Target, a LytTR family transcriptional regulator from Eubacteriales (possibly just one domain): MLSHQLFQCPVFRKASAVSNIQPVFINTDLKLDVNTMRFVRDLLLEYPAGRRMPIRSGRQTVFVNPHSILYVQSQRNRTELVCVDRVISCNIPIGKLAKQLPETFYPLHRDYLVNTLYVLAIRRFEAELISGICIPIPVLTYQQAKQDLQKLIKGE

Starting binder, a 66-residue minibinder: MKKFKLNIKAEDQAEFLAMLAYVYVKYKRRGGDKEKIKEFLEQVFEEAKKEGLKEKYAEFLKELLR

A model of the two together, with the target as the first chain:
Amino acid sequence: MLSHQLFQCPVFRKASAVSNIQPVFINTDLKLDVNTMRFVRDLLLEYPAGRRMPIRSGRQTVFVNPHSILYVQSQRNRTELVCVDRVISCNIPIGKLAKQLPETFYPLHRDYLVNTLYVLAIRRFEAELISGICIPIPVLTYQQAKQDLQKLIKGE
Amino acid sequence: MKKFKLNIKAEDQAEFLAMLAYVYVKYKRRGGDKEKIKEFLEQVFEEAKKEGLKEKYAEFLKELLR
């Protein structure tokens, strides 16, 4: 219940039709301790390269990197991909979309598909994602979902 | 603390944000010190702002570190 009210960062609640496709280059000096810097560098090198996939949204085809999707939700008669930078609305059924997405996506709820890359914690009857996003886990499937998510997180 | 050179290349701003979120989540999952990862993210983001990234990325960082 409560997680439905806080699913998005305020910045990303407004869908933008304009995609920023310009590459980002950061070349800078940082001040960090050696161990933290080594860890961050390893994670940046580890970051899985993803191919953009086409999603039909209305009359347009939007290209999205699956790794930028935080979660997918089914809302009435449409599916929304909640991304780090925007929300993409489409008519692809959530179950069909689950078959097209990487194995990091987990069906926590008949109406939610969660990208486990962004799960911070498993709480009682909900998964906490980044940015305060909480996705409900049904009582009947909670124990199985908890086990599955713990395996996915531990297997990293 | 030491001074390190960092290079980040992303195909677009969405991937850049996703990379930062990925690093944050993985660091936190391993029990990493929130203040140390915050120092990293803040420094990277200040550089990103100098390179003309939109104000919405400042809000993303704020929410991520909440």

The site has two main parts. The binder's single strand pairs with the target strand running from V24 to L32, while its first helix lies against target V40, L43, L44, Y47 and Y118. Its second helix covers target L30 and L32, and its third reaches target V84 and I130.

All structures and binding effects here come from computation, not measurement. Each candidate is built on and compared with the working design, the best so far, and its changes are dropped unless I say otherwise.

## Candidate 1

In the K3H/F16Y variant, the binder's predicted hold on the target is much weaker. Binder K3 originally forms a salt bridge with target D29, and binder F16 sits against target V24 and I26. Removing a charge pair and putting a hydroxyl among hydrophobic side chains could both hurt, but the variant has no reliable pose to check.

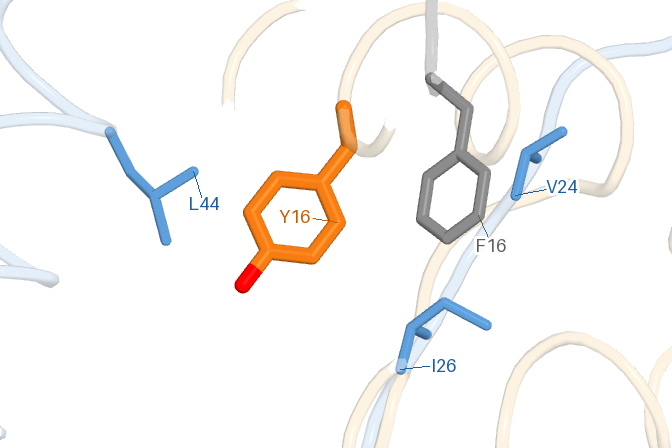
F16Y overlaid on the earlier pose near target V24, I26 and L44, with the old side chain gray, the new one orange and target residues blue. Here and below, any dashes link polar atoms that lie close in one sampled model; some don't hold up in repeat predictions, and the text doesn't count them.

## Candidate 2

For the E11R/F60L variant, the computed affinity improves. Binder loop residue 11, previously only grazing the target, now hydrogen-bonds to the backbone of target G50, despite the nearby positive charge of target R52. In the third helix, L60 trades target V84 for V11, F12 and D85. Either change could be responsible, and both enter the working design.

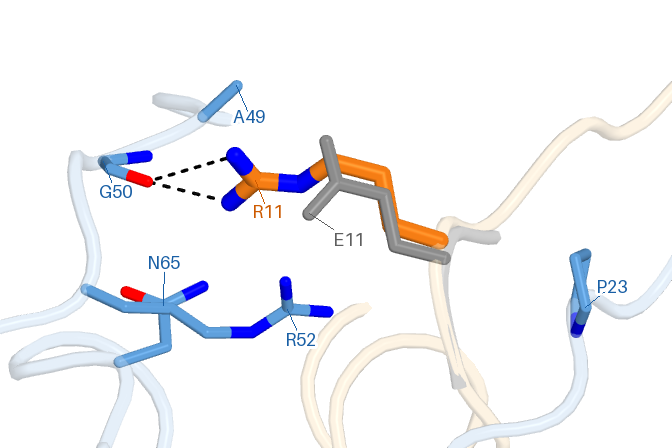
E11R near target G50 and R52.

## Candidate 3

If you make K5A, V25T and K26M, predicted binding stays about the same. The binder gives up salt bridges from K5 to target D29 and from K26 to target E46 and E156. However, M26 still lies against target L43 and adds L117, while T25 keeps valine's neighbors. Those charge pairs seem dispensable, or the new packing offsets them.

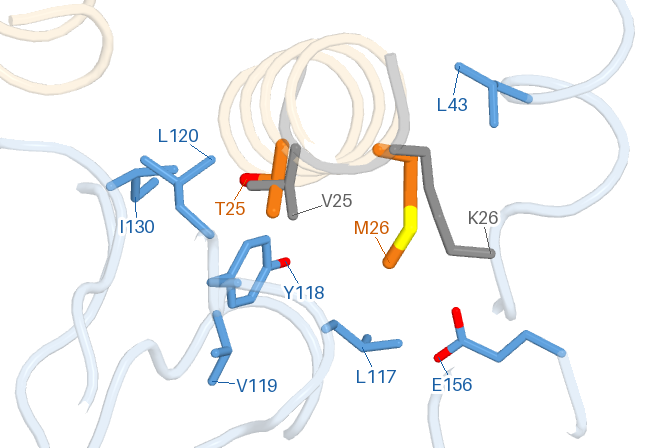
V25T and K26M near target L43, L117, Y118, L120 and I130.

## Candidate 4

In the Q13H/K26R/R66T variant, the modelled hold is essentially unchanged. Binder R26 keeps the salt bridge to target E156 and exchanges the one to E46 for a hydrogen bond to the L117 backbone. Binder H13 and T66 lose hydrogen bonds to target Q22 and S131, respectively, so these peripheral links probably matter little.

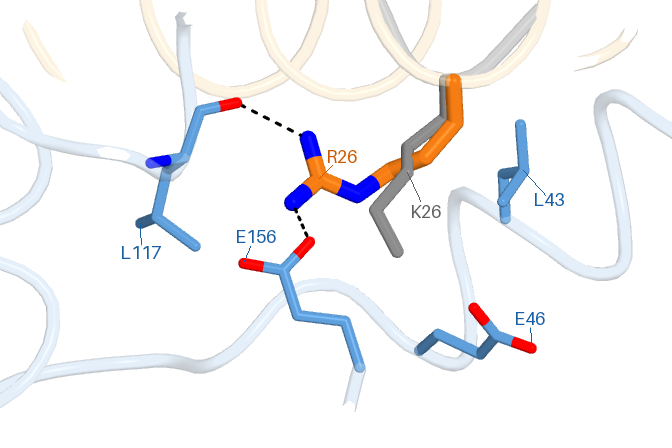
K26R among target L43, E46, L117 and E156.

## Candidate 5

For the V25R/Q43Y/R66L variant, predicted affinity declines. Binder V25 rests on target Y118, L120 and I130, whereas arginine leaves that patch to bond with the backbone of V119 and L152. Binder Y43 loses glutamine's hydrogen bond to target K31, and L66 loses target S131. Arginine may be too large at 25, though the changes cannot be separated.

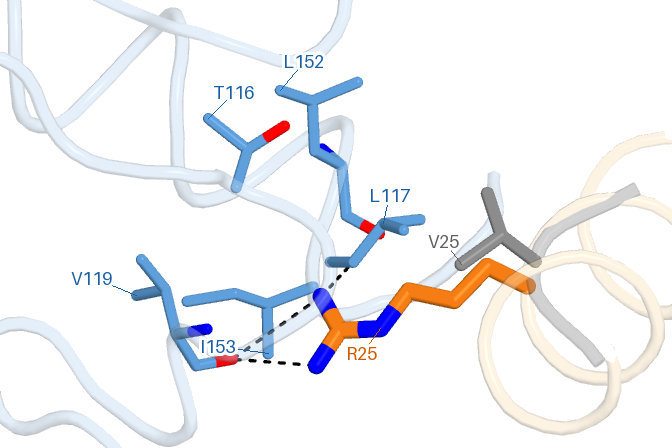
V25R near target V119 and L152, with the old binder overlaid on the new pose.

## Candidate 6

If you make I8Y, R11T and V23D, computed binding drops sharply, and no dependable pose emerges. In the working design, binder I8 fits against target I26 and L44, R11 bonds to target G50, and V23 nestles among target V40, L43 and L44. I suspect the aspartate most, since burying a charge is costly, although tyrosine could also crowd the strand.

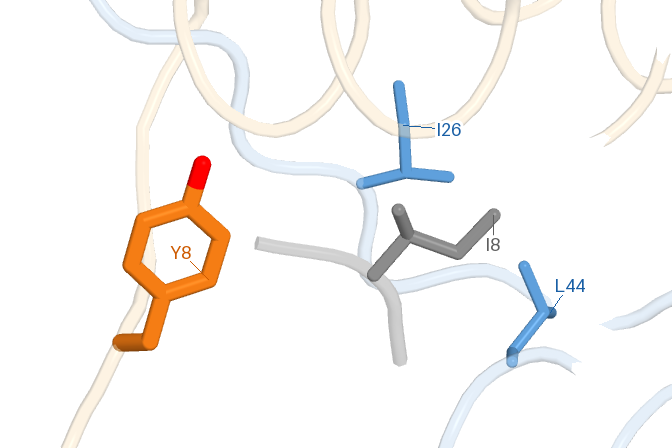
I8Y overlaid on the earlier pose beside target I26 and L44.

## Candidate 7

In the V25S/L60F/E63R variant, the predicted hold is stronger. The restored binder F60 lies against target V84, I130 and S131. Binder R63 leaves glutamate's partners, target C9, V11 and S131, to rest on I130 and hydrogen-bond to its backbone. Binder S25 makes little contact, and R11 loses its bond to target G50. A better-seated third helix plausibly explains the gain, and all three changes join the working design.

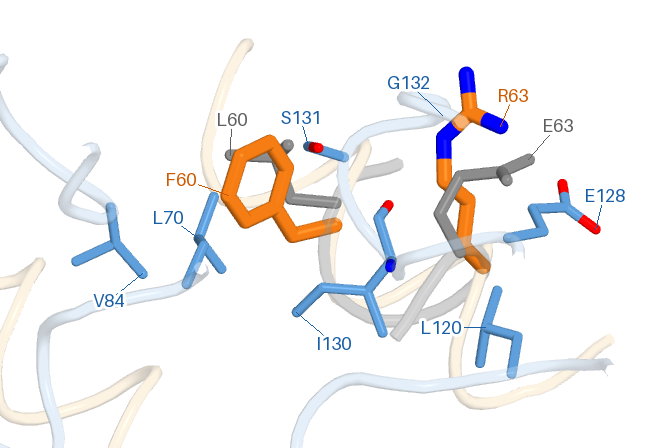
L60F and E63R near target V84, I130 and S131, with the old binder overlaid on the new pose.

## Candidate 8

For the V23L/K28W/E47Y variant, modelled affinity declines steeply. Binder W28 picks up target L120, and Y47 keeps glutamate's contacts with target I26 and T28. But L23 no longer touches target V40, and neighboring binder Y22 loses its hydrogen bond to target E46. The longer leucine may keep the first helix from settling.

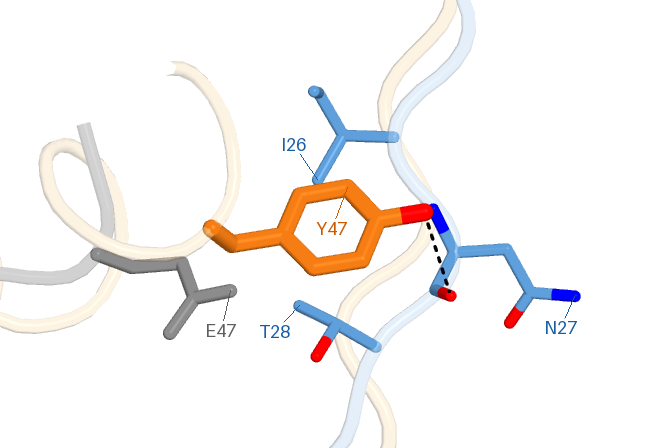
E47Y beside target I26, N27 and T28.

## Candidate 9

If you make F4V, V23L and F60M, predicted binding goes far down. Binder V4 keeps the strand pairing but cannot reach target V34, while M60 retains phenylalanine's partners. Binder L23 now misses target L44, and Y22 again loses its bond to target E46. That repeat suggests leucine fits poorly at 23, though it is never tested alone.

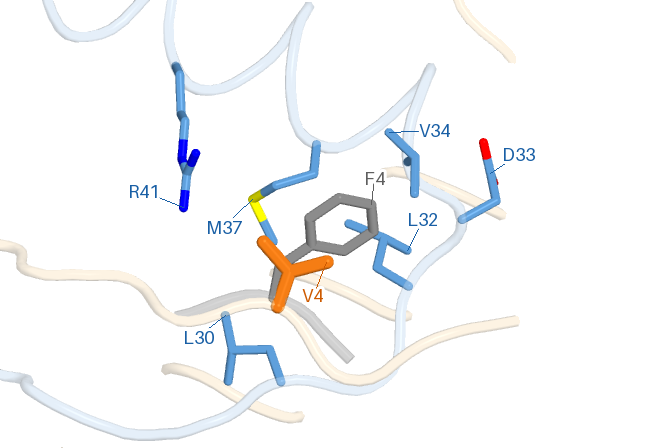
F4V near target L30, V34 and M37.

## Candidate 10

In the K2Q/K36F/F60H variant, the computed hold is far weaker. Binder Q2 preserves lysine's contacts, and F36 adds target L32, M37 and V40. Binder H60, however, loses target I130 and S131 and only brushes V84. A polar ring probably suits this largely hydrophobic patch poorly, and the extra packing at 36 does not rescue the combination.

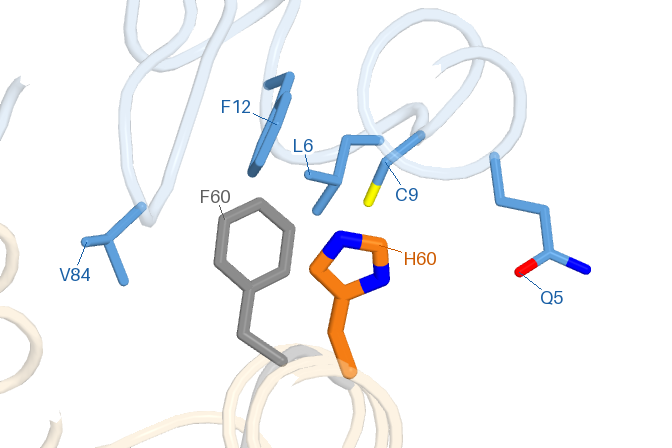
F60H near target F12 and V84, with the old binder overlaid on the new pose.

## Candidate 11

For the F4Q/L6P/F40I variant, predicted affinity falls heavily and the pose shifts. Binder positions 4 and 6 lose their backbone bonds to target L30 and T28, along with their packing on M37, while I40 keeps phenylalanine's neighbors. Proline has no backbone NH to donate and glutamine is polar, so together they likely unzip this end of the strand.

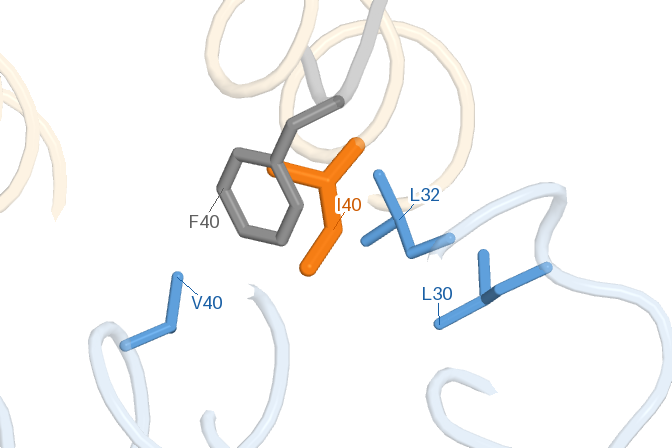
F40I against target L30, L32 and V40.

## Candidate 12

If you make K3W, A18S and Y27F, predicted binding goes up. Binder W3 spreads across target D29, L30 and K31, where lysine touches only K31. Binder S18 stays against target H67 and adds a hydrogen bond to Y47. Binder F27 gives up tyrosine's bond to target T36 but still packs against T36, F39 and L43. The broader strand contact and new hydrogen bond may both help. All three changes enter the working design.

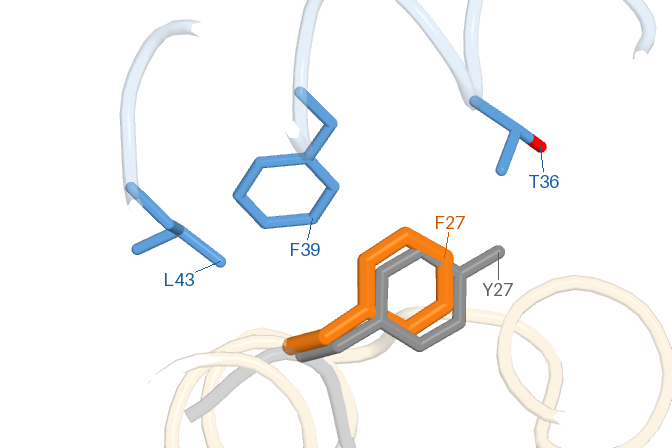
Y27F against target T36, F39 and L43.

## Candidate 13

In the R11D/M19D/S25V variant, the modelled hold is much weaker. Binder D11 gains a salt bridge with target R52, and V25 touches target L117 just as serine does. Binder D19 trades methionine's packing on target Y47 for a hydrogen bond to N65, and I8 loses target L44. A charge on the helix's hydrophobic face is the likeliest problem.

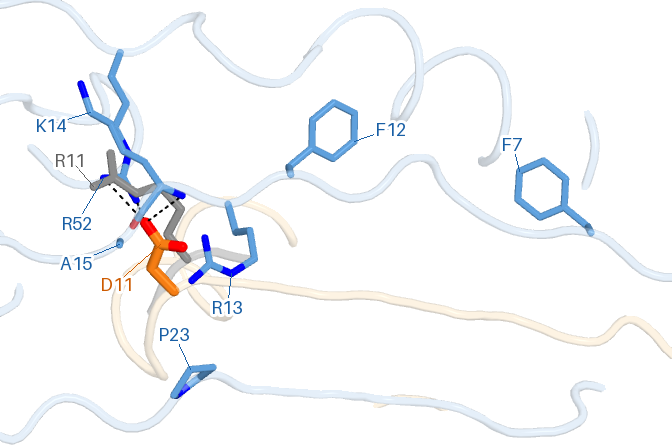
R11D near target R13 and R52.

## Candidate 14

For the F16Y/E47F/F60Y variant, computed affinity declines sharply. Binder Y16 loses target V24, Y60 loses target L70, and nearby binder I8 stops packing on target I26. Binder F47 adds target N27. With F16Y faring badly in a second combination, I infer that there is little room for a hydroxyl at 16, and perhaps at 60.

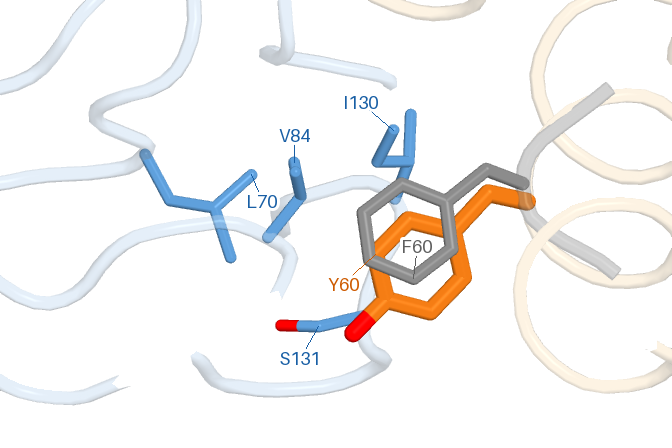
F60Y near target L70, V84, I130 and S131.

## Candidate 15

If you make K34Y, V44D and R66K, predicted binding plunges and the pose moves. Binder 34 and 66 have no lasting target contact before or after, and V44 only skims target L30, so direct contacts explain little. Aspartate at 44 might disturb the binder's own core, which would fit binder K2 losing its strand pairing with target L32.

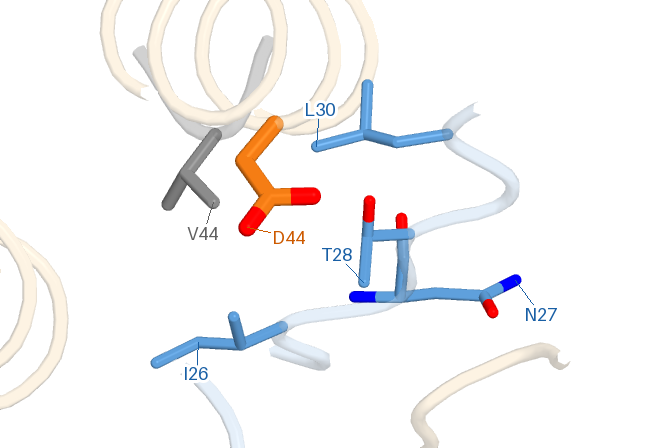
V44D near target I26, T28 and L30.

## Candidate 16

In the R11Y/Y22K/Y57D variant, the predicted hold is far weaker, again with a shifted pose. Binder Y22 hydrogen-bonds to target E46 and lies against Y47, P48 and L117, but lysine keeps only Y47. Binder D57 lets go of most contact with target V84 and sits near the like-charged D85. Binder Y11 adds target I21, apparently too little to replace two aromatic anchors.

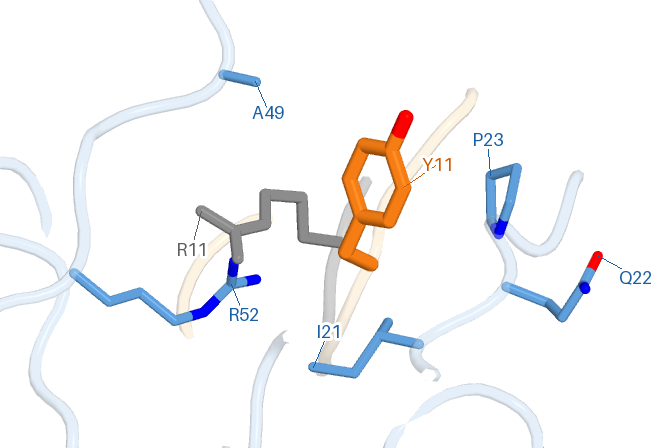
R11Y near target I21 and R52, with the old binder overlaid on the new pose.

## Candidate 17

For the M19L/A21L/R63F variant, modelled affinity drops steeply. Binder L19 adds target L44 and L21 adds target I130. Binder F63 has no stable contact, forfeiting arginine's packing on target L120 and I130 and its bonds to the I130 and S131 backbone. That loss is a plausible cause, though the leucines could also crowd the interface.

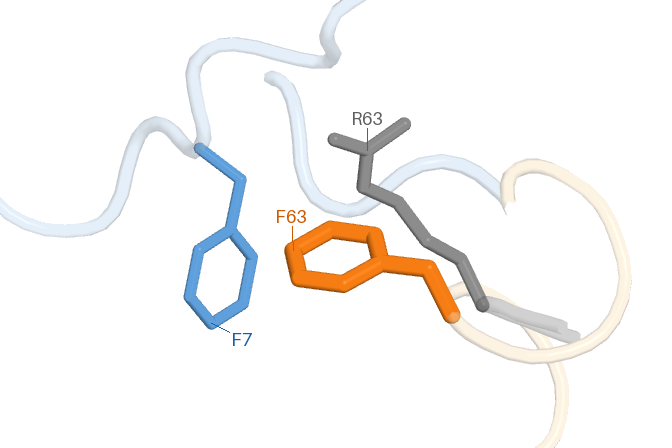
R63F with target F7, the old binder overlaid on the new pose.

## Candidate 18

If you make R11E, K26I and R63K, computed binding goes down. Binder E11 forms a salt bridge with target R52, while I26 keeps target L43 but loses lysine's salt bridge to E103. Binder K63 hardly reaches target S131. Positive charge alone seems insufficient at 63, perhaps because lysine lacks arginine's broad hydrogen-bonding tip.

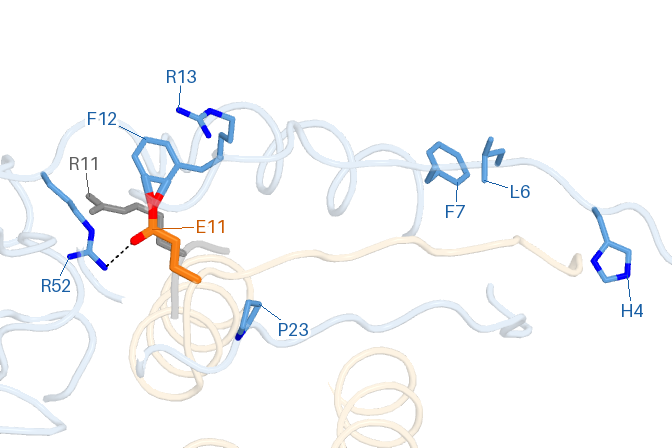
R11E near target R13 and R52.

## Candidate 19

In the K2Q/K9P/R63E variant, the predicted hold is much weaker. Binder Q2 again keeps lysine's contacts, and P9 still touches target F25, adding F12, but may strain the strand. Binder E63 loses arginine's grip on target L120, I130 and the S131 backbone. Earlier working designs carry glutamate here, so the proline may well share the blame.

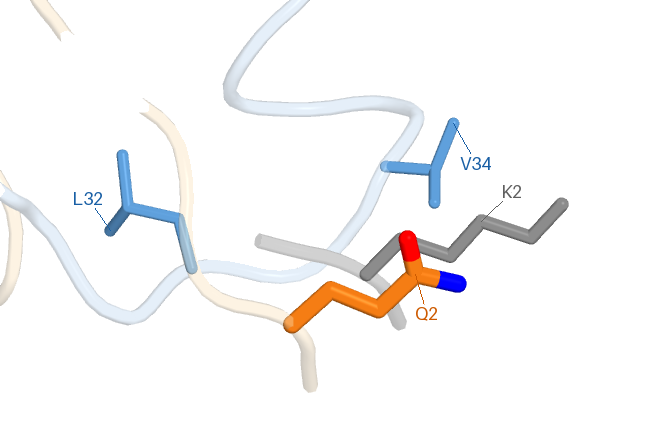
K2Q beside target L32 and V34.

## The resulting design and what the target wants

The best design overall is candidate 12, which carries K3W, E11R, A18S, V25S, Y27F and E63R. It is predicted to bind far better than the start, with a confidently modelled interface.

Final sequence: MKWFKLNIKARDQAEFLSMLAYVYSKFKRRGGDKEKIKEFLEQVFEEAKKEGLKEKYAEFLKRLLR

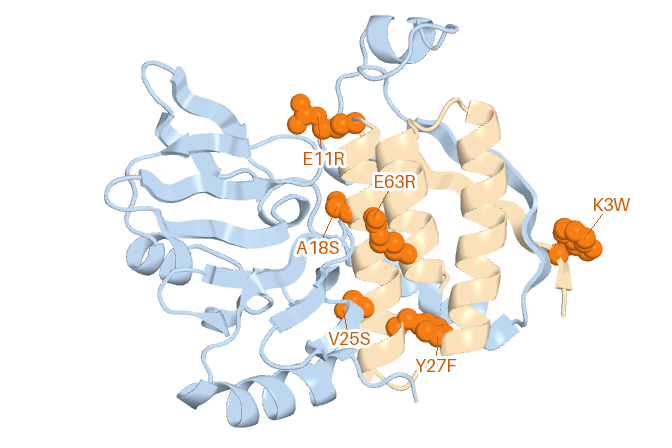
The final complex, with the target pale blue, the binder pale orange and side chains that differ from the start as orange spheres.

Since every candidate combines changes, the preferences at individual positions are inferences. The predictions favor an intact binder strand paired with target V24 to L32, with hydrophobic F4, L6 and I8 facing target M37, L30 and L44, and W3 lying across target D29 to K31.

On the binder's first helix, they favor F16 against target V24 and I26, uncharged M19 on target Y47, Y22 reaching target E46, and compact V23 among target V40, L43 and L44. Small residues suit binder 18 and 25, and phenylalanine suffices at 27. On the third helix, they favor F60 over target V84 and I130, with R63 bonding to the target backbone at I130 and S131.

Avoid proline in the binder's strand, aspartate at 19, 23 or 44, extra bulk at 23 or 25, and polar rings at 16 or 60. Peripheral salt bridges appear negotiable, and pairing binder 11 with target R52 never makes up for predicted losses elsewhere.